# Changes to a minibinder against a PNK FHA domain-containing protein

The target was a PNK FHA domain-containing protein from Euteleostomi.

Target sequence: MPGFELEQVDGVGGSGSPIHLPDGETVLGRGPFLGVNDKRVSRNHSILENHNGQLRLKPTHLNPCFIQTNIVASPQPLEKDQWHCLKEGDIFSLMPGKYVYRVRLKEEDQTLR

Starting binder sequence: SDDEPLSAAEIKDAQESVLIYLYSLNRSVDFEDIVKAMSDRELRRLARAFAKKNAEVSAEDDQ

In silico complex, binder last:
Amino acid sequence: MPGFELEQVDGVGGSGSPIHLPDGETVLGRGPFLGVNDKRVSRNHSILENHNGQLRLKPTHLNPCFIQTNIVASPQPLEKDQWHCLKEGDIFSLMPGKYVYRVRLKEEDQTLR
Amino acid sequence: SDDEPLSAAEIKDAQESVLIYLYSLNRSVDFEDIVKAMSDRELRRLARAFAKKNAEVSAEDDQ
């Protein structure tokens, strides 16, 4: 089963529930999966690849994705069409300071850790 | 009007629109300080122009 989920941390979205990431590739962007309706975000904004317990993000649109060291750090744009590895606790976003997600590594029975 | 004050939320949204457009053109320059120093008037005008352009690009990708 997939071992990753996303926690939205910017406080803007209508959903506070974690977003489960399936195995393989998931297209991120505007649409129901993330609940993003902002037209500045493409429907094909980036790709997450979840494979063998490793997660990586490839921005695929002219409008970039962003990474930040922690919640209060300035977001930095990622290069288009290059993979960026993500690990537990990493933060990325689809806008500078909006649609901000923290990566959570999920074990099958995580509540008992 | 162009001279109306922006709320804090409107300022943030306008800055995001300007930033994402500028970063779509050049990801190597740190535009954050420049954009945060813009006046409300200039920010409103640029955000309107760039938000429409950004939406058009995103819509094309949806085709």
């Amino acid at each position: 089963m997939p071992g990753f989920e996303l926690e939205q941390v910017d406080g803007v979205g209508g959903s506070g529930s974690p977003i489960h990431l399936p195995d393989g590739e998931t297209v991120l962007g505007r649409g129901p999966f993330l609940g993003v309706n902002d037209k500045r975000v493409s429907r094909n904004h980036s790709i997450l690849e979840n494979h063998n317990g490793q997660l990586r993000l490839k921005p695929t649109h002219l409008n970039p994705c962003f990474i930040q060291t922690n919640i209060v750090a300035s977001p930095q744009p990622l290069e288009k069409d290059q993979w960026h590895c993500l690990k537990e606790g990493d933060i990325f976003s689809l806008m500078p300071g909006k649609y901000v997600y923290r990566v959570r590594l999920k074990e099958e029975d995580q509540t008992l850790r | 009007s162009d001279d109306e004050p922006l709320s804090a939320a409107e300022i943030k949204d306008a800055q995001e629109s300007v930033l994402i457009y500028l970063y779509s053109l050049n990801r190597s320059v740190d535009f954050e300080d420049i954009v945060k120093a813009m006046s409300d008037r200039e920010l409103r005008r640029l955000a309107r122009a760039f938000a429409k352009k950004n939406a058009e690009v995103s819509a094309e990708d949806d085709q």

All structures and binding effects here are model predictions, and experiments might show otherwise.

## Helix 1 and the adjoining loop

The first trial, E16G, made the modelled interaction much weaker than in the parent, the best design so far. Binder Glu16 had formed a salt bridge with target Arg40 and lain against Lys98, whereas the variant could not be placed reliably. Glycine removes the side chain and may also have destabilized helix 1.

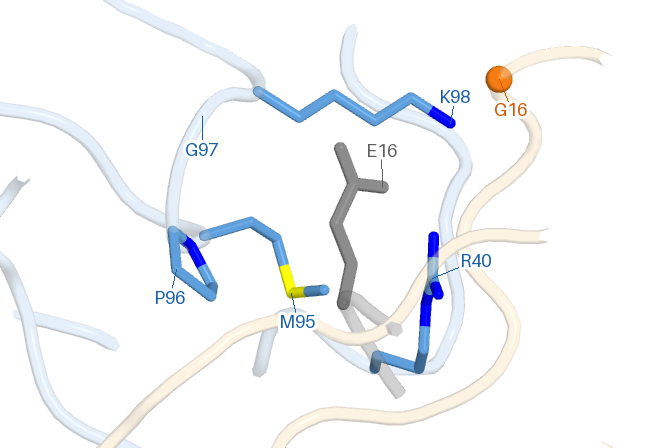
E16G overlaid on the parent's pose near target Arg40 and Lys98, with the old side chain gray, the new one orange and target residues blue. These views use one predicted model apiece and draw its polar contacts as dashes; the description keeps to bonds found in a majority of the models.

R27I was predicted to diminish binding. From the binder's loop, Arg27 had hydrogen-bonded to the backbone of target His61, Leu62 and Leu78 and rested on Pro64, Pro77 and Glu79. Isoleucine is shorter and its side chain cannot donate hydrogen bonds, which may explain why its binding mode was uncertain.

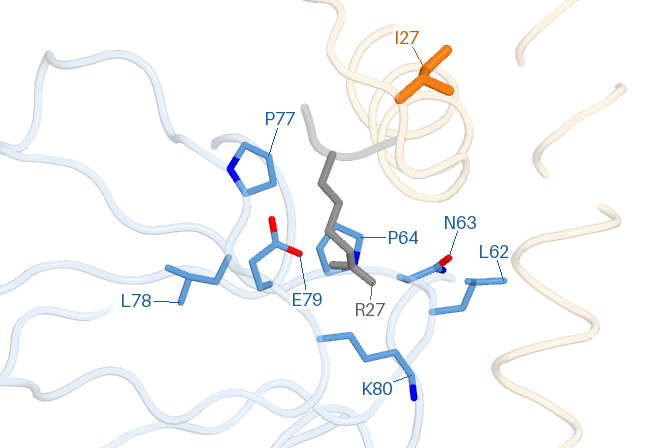
R27I overlaid on the parent's pose beside target Leu62, Pro64, Pro77 and Leu78.

## Helices 3 and 2

K53H greatly strengthened the modelled interaction and gave a new parent. Binder Lys53 had made no lasting contact, and histidine only grazed target Leu62, so the benefit was probably indirect. Binder Ile20 and Phe50 now met target Arg40 and Asn54 bonded to the Lys39 backbone, although some helix 1 contacts were lost.

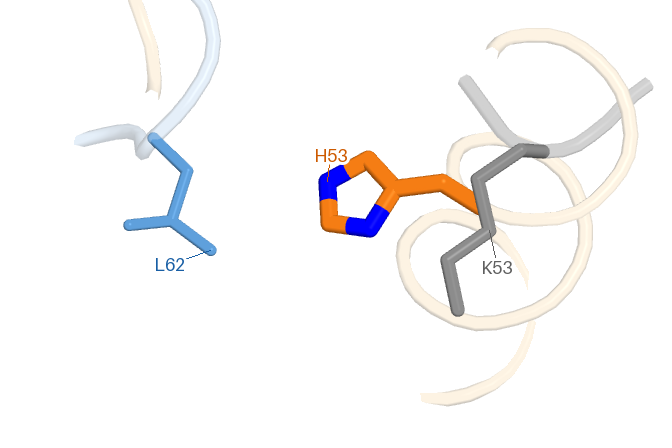
K53H next to target Leu62.

With N54T, predicted binding weakened. Binder Asn54 had hydrogen-bonded to target Asn63 and the Lys39 backbone. Threonine leaned on Arg40 and bonded to Asn63 only through its own backbone, while binder Phe50 left Arg40. The asparagine amide apparently suited these polar partners better.

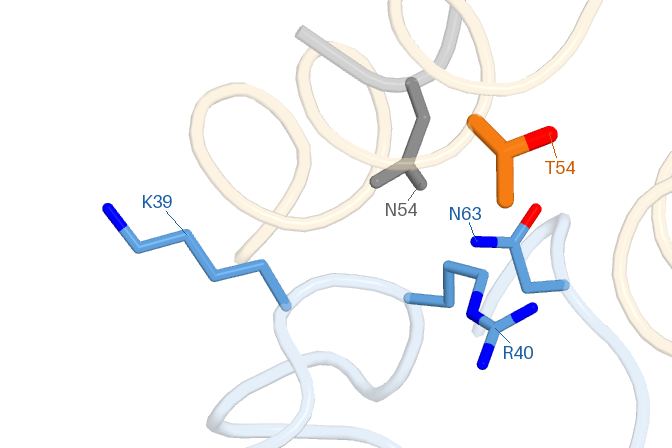
N54T among target Lys39, Arg40 and Asn63.

D61G also weakened the modelled interaction. Binder Asp61 had hydrogen-bonded to target Ser42 and His61, and through its backbone to Arg43. Glycine held no stable contact, and the bonds from binder Asn54 disappeared too, suggesting that the carboxylate helped anchor helix 3.

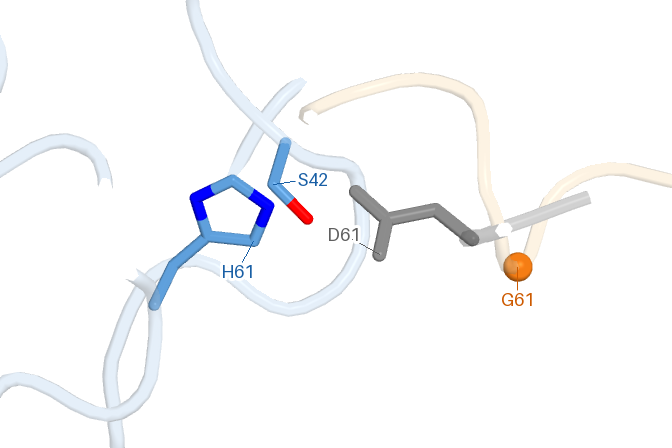
D61G near target Ser42 and His61.

E32H was predicted to boost binding and was carried forward. In binder helix 2, Glu32 had touched and hydrogen-bonded to target Ser74. Histidine lay against both Ser74 and Pro75 and bonded to the Pro75 backbone. Its ring, offering a flat face and a hydrogen-bond donor, probably fitted this loop better.

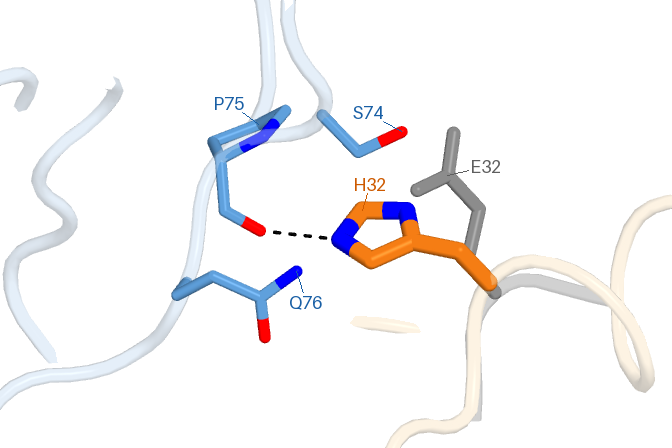
E32H beside target Ser74, Pro75 and Gln76.

## The nonpolar patch and its polar surroundings

S24A lowered predicted binding. Serine and alanine both sat against target Leu62, so the local contact did not explain the result. Farther away, binder Asn54 lost its hydrogen bonds and Asp13 approached the like-charged target Asp38, hinting at a shifted pose.

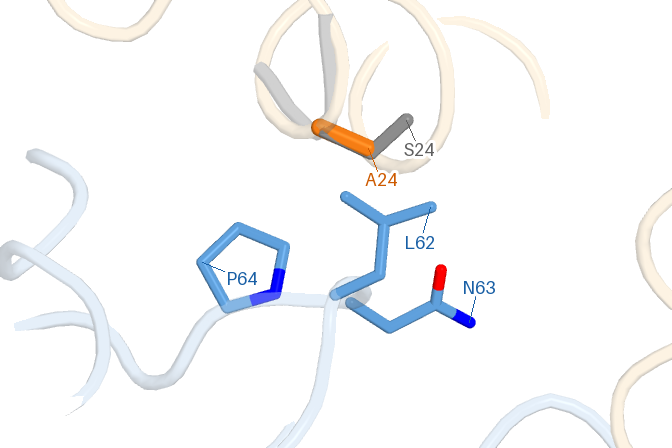
S24A next to target Leu62, Asn63 and Pro64.

The modelled interaction became weaker with I20S. Binder Ile20 had packed against target Arg40, Asn63, Met95 and Pro96, while the small, polar serine only skimmed this area. Lost nonpolar packing was a plausible cause in this parent, though the side-chain bonds of binder Asn54 were lost as well.

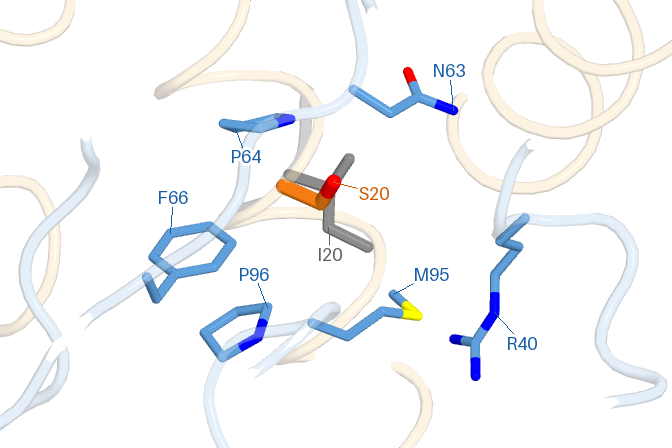
I20S facing target Arg40, Asn63, Met95 and Pro96.

D30K left predicted binding essentially unchanged and was not kept. Binder Asp30 had only brushed target Gln76, and lysine found no regular partner. This loop position seemed too peripheral for its charge to matter.

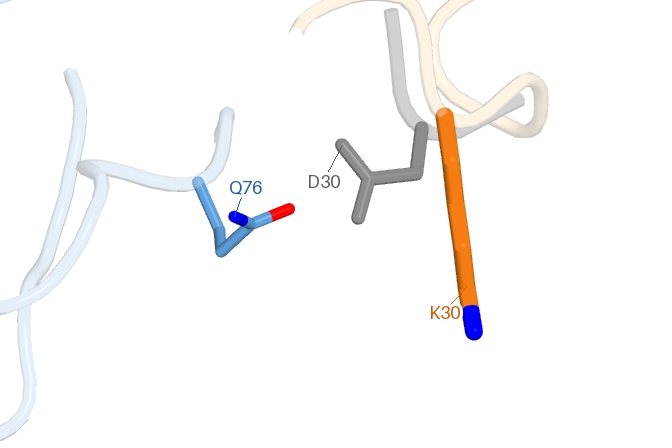
D30K near target Gln76.

L19V was predicted to diminish binding. Binder Leu19 had rested on target Pro96, and valine touched both Pro96 and Phe66. The added contact did not account for the decline, but valine's branching close to the backbone may have suited the helix less well.

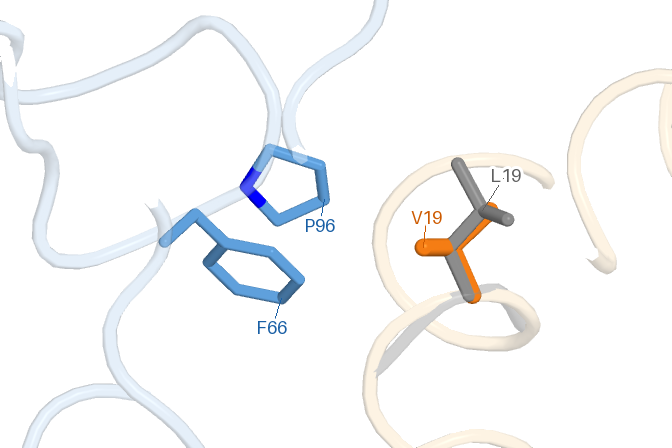
L19V beside target Phe66 and Pro96.

At the same position, L19H made the modelled interaction far weaker. Histidine still reached target Pro96, but its polar ring was presumably a poor substitute for an aliphatic chain. Together, the two trials suggested that both leucine's shape and its hydrophobicity mattered.

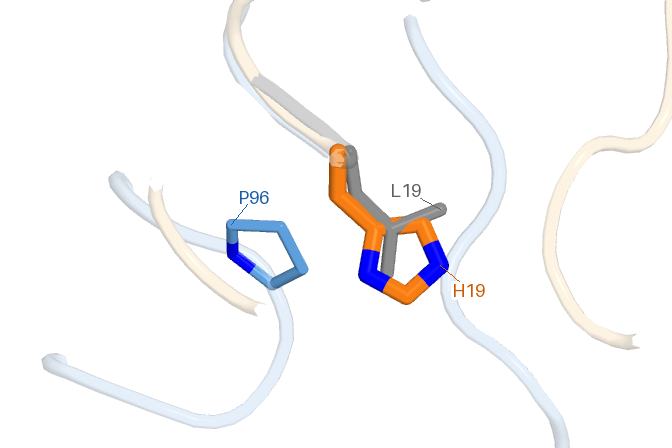
L19H against target Pro96.

N54Y reduced predicted binding. Tyrosine lay against target Arg40, as threonine had, and gave up the hydrogen bonds to Lys39 and Asn63. Binder Phe50 again lost touch with Arg40. Packing at position 54 apparently could not replace the amide's bonding.

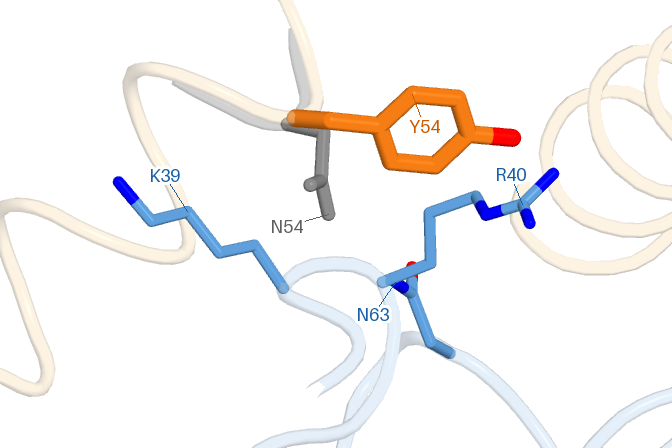
N54Y among target Lys39, Arg40 and Asn63.

## Contacts along helices 1 and 3

Trial 13 combined E16R, I20S, L46G and S58N, and the modelled interaction grew stronger, making this the new parent. Binder position 16 traded its Arg40 salt bridge and Met95 contact for packing on target Lys98. Ser20 made only glancing contacts, position 46 stayed off the interface, and Asn58 kept the bond that serine had made to the target's Lys39 backbone. Binder Asp13 gained a salt bridge to Lys98 and His53 a hydrogen bond to Asn63, while Asn54 released Lys39.

No single change could be credited. I20S alone had been unfavorable, so the other changes either outweighed its cost or altered its setting. The result also showed that a salt bridge from position 16 was dispensable here.

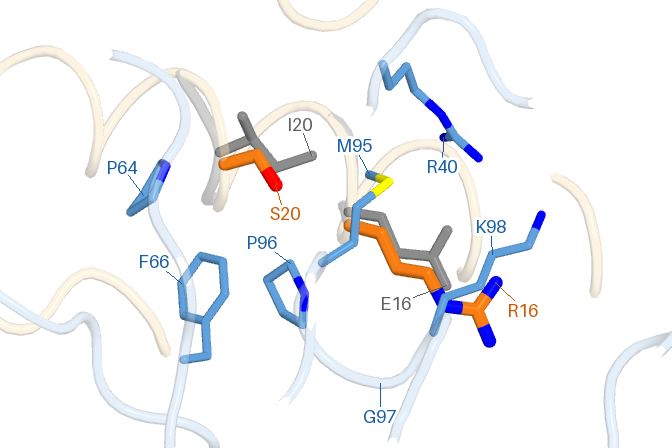
I20S and E16R near target Arg40, Met95, Pro96 and Lys98.

N58E had no appreciable effect on predicted binding, and the parent was retained. Glutamate exchanged the hydrogen bond to the target's Lys39 backbone for salt bridges with Arg30 and Arg43. The two arrangements seemed to be of similar value, perhaps because water competes for exposed charges.

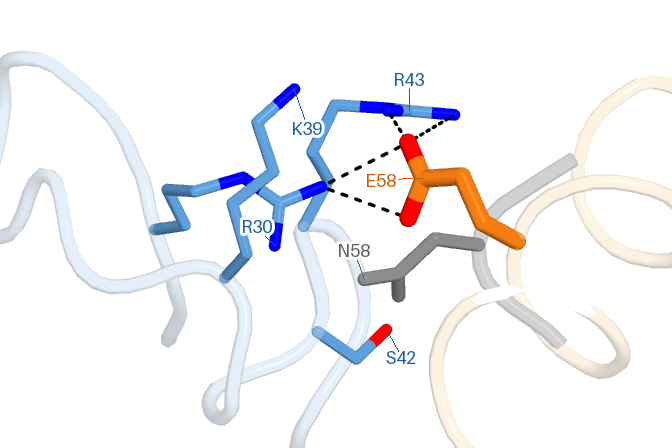
N58E near target Arg30, Lys39, Ser42 and Arg43.

Together, S20N, Y23E, R27Q and F50L were predicted to diminish binding sharply. In the parent, binder Tyr23 had covered target Phe66 and Pro77, Arg27 had bonded to the Leu62 backbone, Phe50 had lain on Arg40 and Asn63, and Ser20 had contributed little contact. The variant had no dependable pose. Losing the aromatic rings and the arginine probably mattered, but their effects could not be separated.

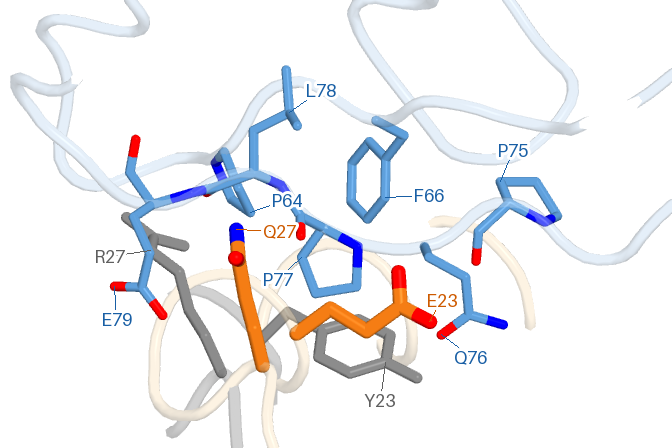
R27Q and Y23E overlaid on the parent's pose near target Pro64, Phe66 and Pro77.

Predicted binding stayed about level with D13E, which was not adopted. Like aspartate, glutamate formed salt bridges with target Arg40 and Lys98 and a backbone hydrogen bond to Arg40. Binder Arg16 gained contacts with Pro96 and Gly97 without evident benefit. Either acid appeared to serve this basic pair.

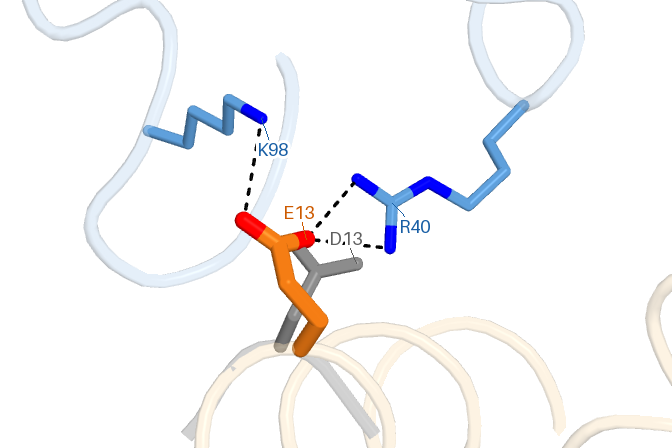
D13E beside target Arg40 and Lys98.

The combination of N54L, N58H, D61N and D62N left the modelled interaction much weaker. Binder Leu54 touched target Arg40 instead of bonding to Asn63, and His58 only grazed Lys39. Asn61 lost the bonds to Ser42 and His61, and Asn62 lost the salt bridge to Arg43. Removing this polar network probably caused the decline, although no one change was isolated.

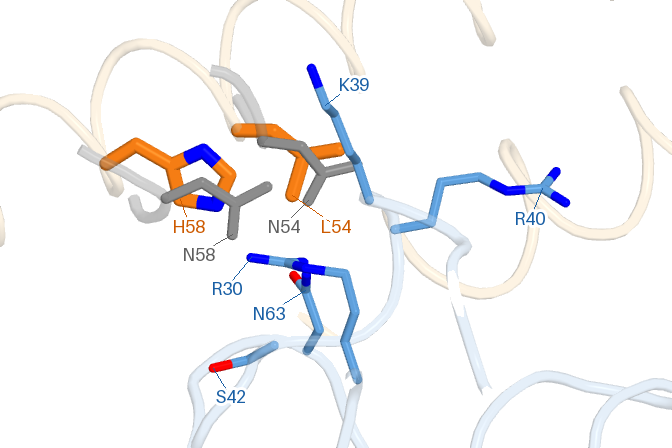
N54L and N58H near target Lys39, Arg40 and Asn63.

S20A made little difference to predicted binding and was not carried forward. Alanine packed against target Met95 and Pro96, which serine had only skimmed, and binder Phe50 also reached Met95. In this parent, either small residue seemed adequate.

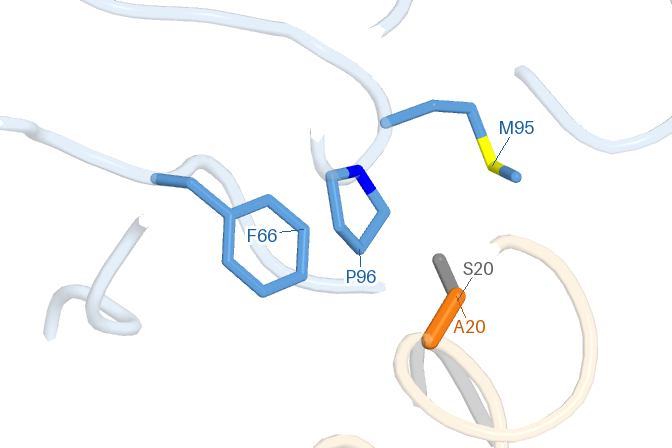
S20A facing target Phe66, Met95 and Pro96.

When R16D, Y23R, R27W and F50A were introduced together, predicted binding fell steeply. The changes replaced the binder side chains that had met target Lys98, Phe66, Pro77, the Leu62 backbone, Arg40 and Asn63, and no reliable placement emerged. Tryptophan lacks arginine's flexible, charged tip and alanine lacks phenylalanine's broad surface, but the individual contributions remained unknown.

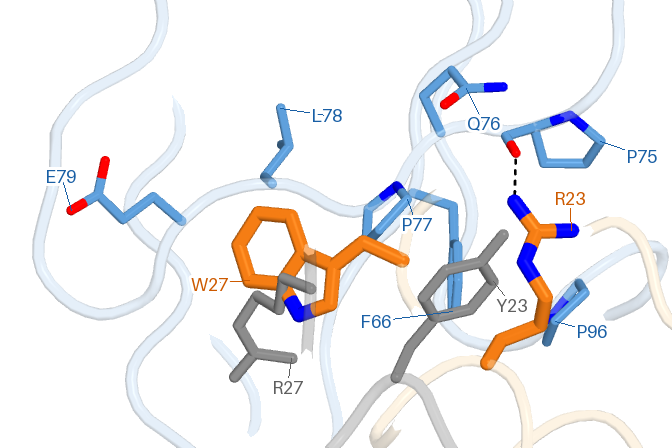
R27W and Y23R overlaid on the parent's pose near target Phe66, Pro77 and Glu79.

## What the target wants from a binder

The best design came from trial 13 and carried E16R, I20S, E32H, L46G, K53H and S58N. It had a confidently modelled interface and was predicted to bind far more strongly than the starting binder.

Final binder sequence: SDDEPLSAAEIKDAQRSVLSYLYSLNRSVDFHDIVKAMSDRELRRGARAFAKHNAEVNAEDDQ

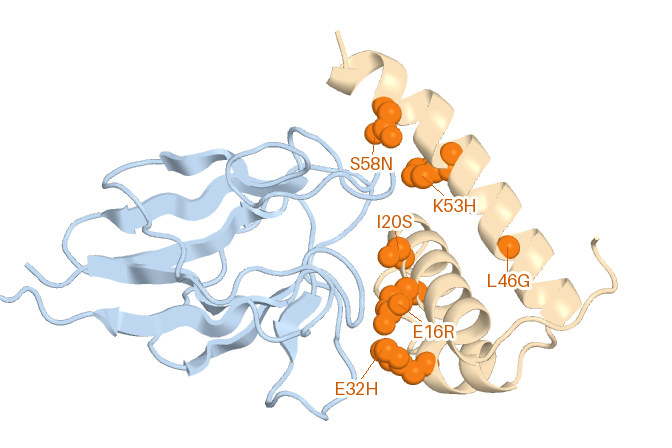
The final complex, with the target pale blue, the binder pale orange and side chains that differ from the start as orange spheres.

Along helix 1, the predictions favored an acid at binder position 13 for target Arg40 and Lys98, leucine at 19 against Pro96, and serine over alanine at 24. Arginine at 27 suited the target backbone around Leu62. Histidine was favored at 32, against Ser74 and Pro75, and at 53, near Leu62 and Asn63. Aromatic Tyr23 and Phe50 also carried the interface, but were changed only in groups.

Toward the end of helix 3, the predictions favored polar side chains: Asn54 for target Asn63, Asp61 for Ser42 and His61 and, less certainly, Asp62 for Arg43. Binder positions 30 and 58 tolerated the alternatives tried singly, while the value of a large side chain at 20 seemed to depend on the rest of the design.

The predictions argued against glycine at 16 or 61, valine or histidine at 19, and replacing the hydrogen-bonding groups at 27 or 54 with side chains that mainly pack. Added contacts alone did not reliably strengthen the modelled interaction.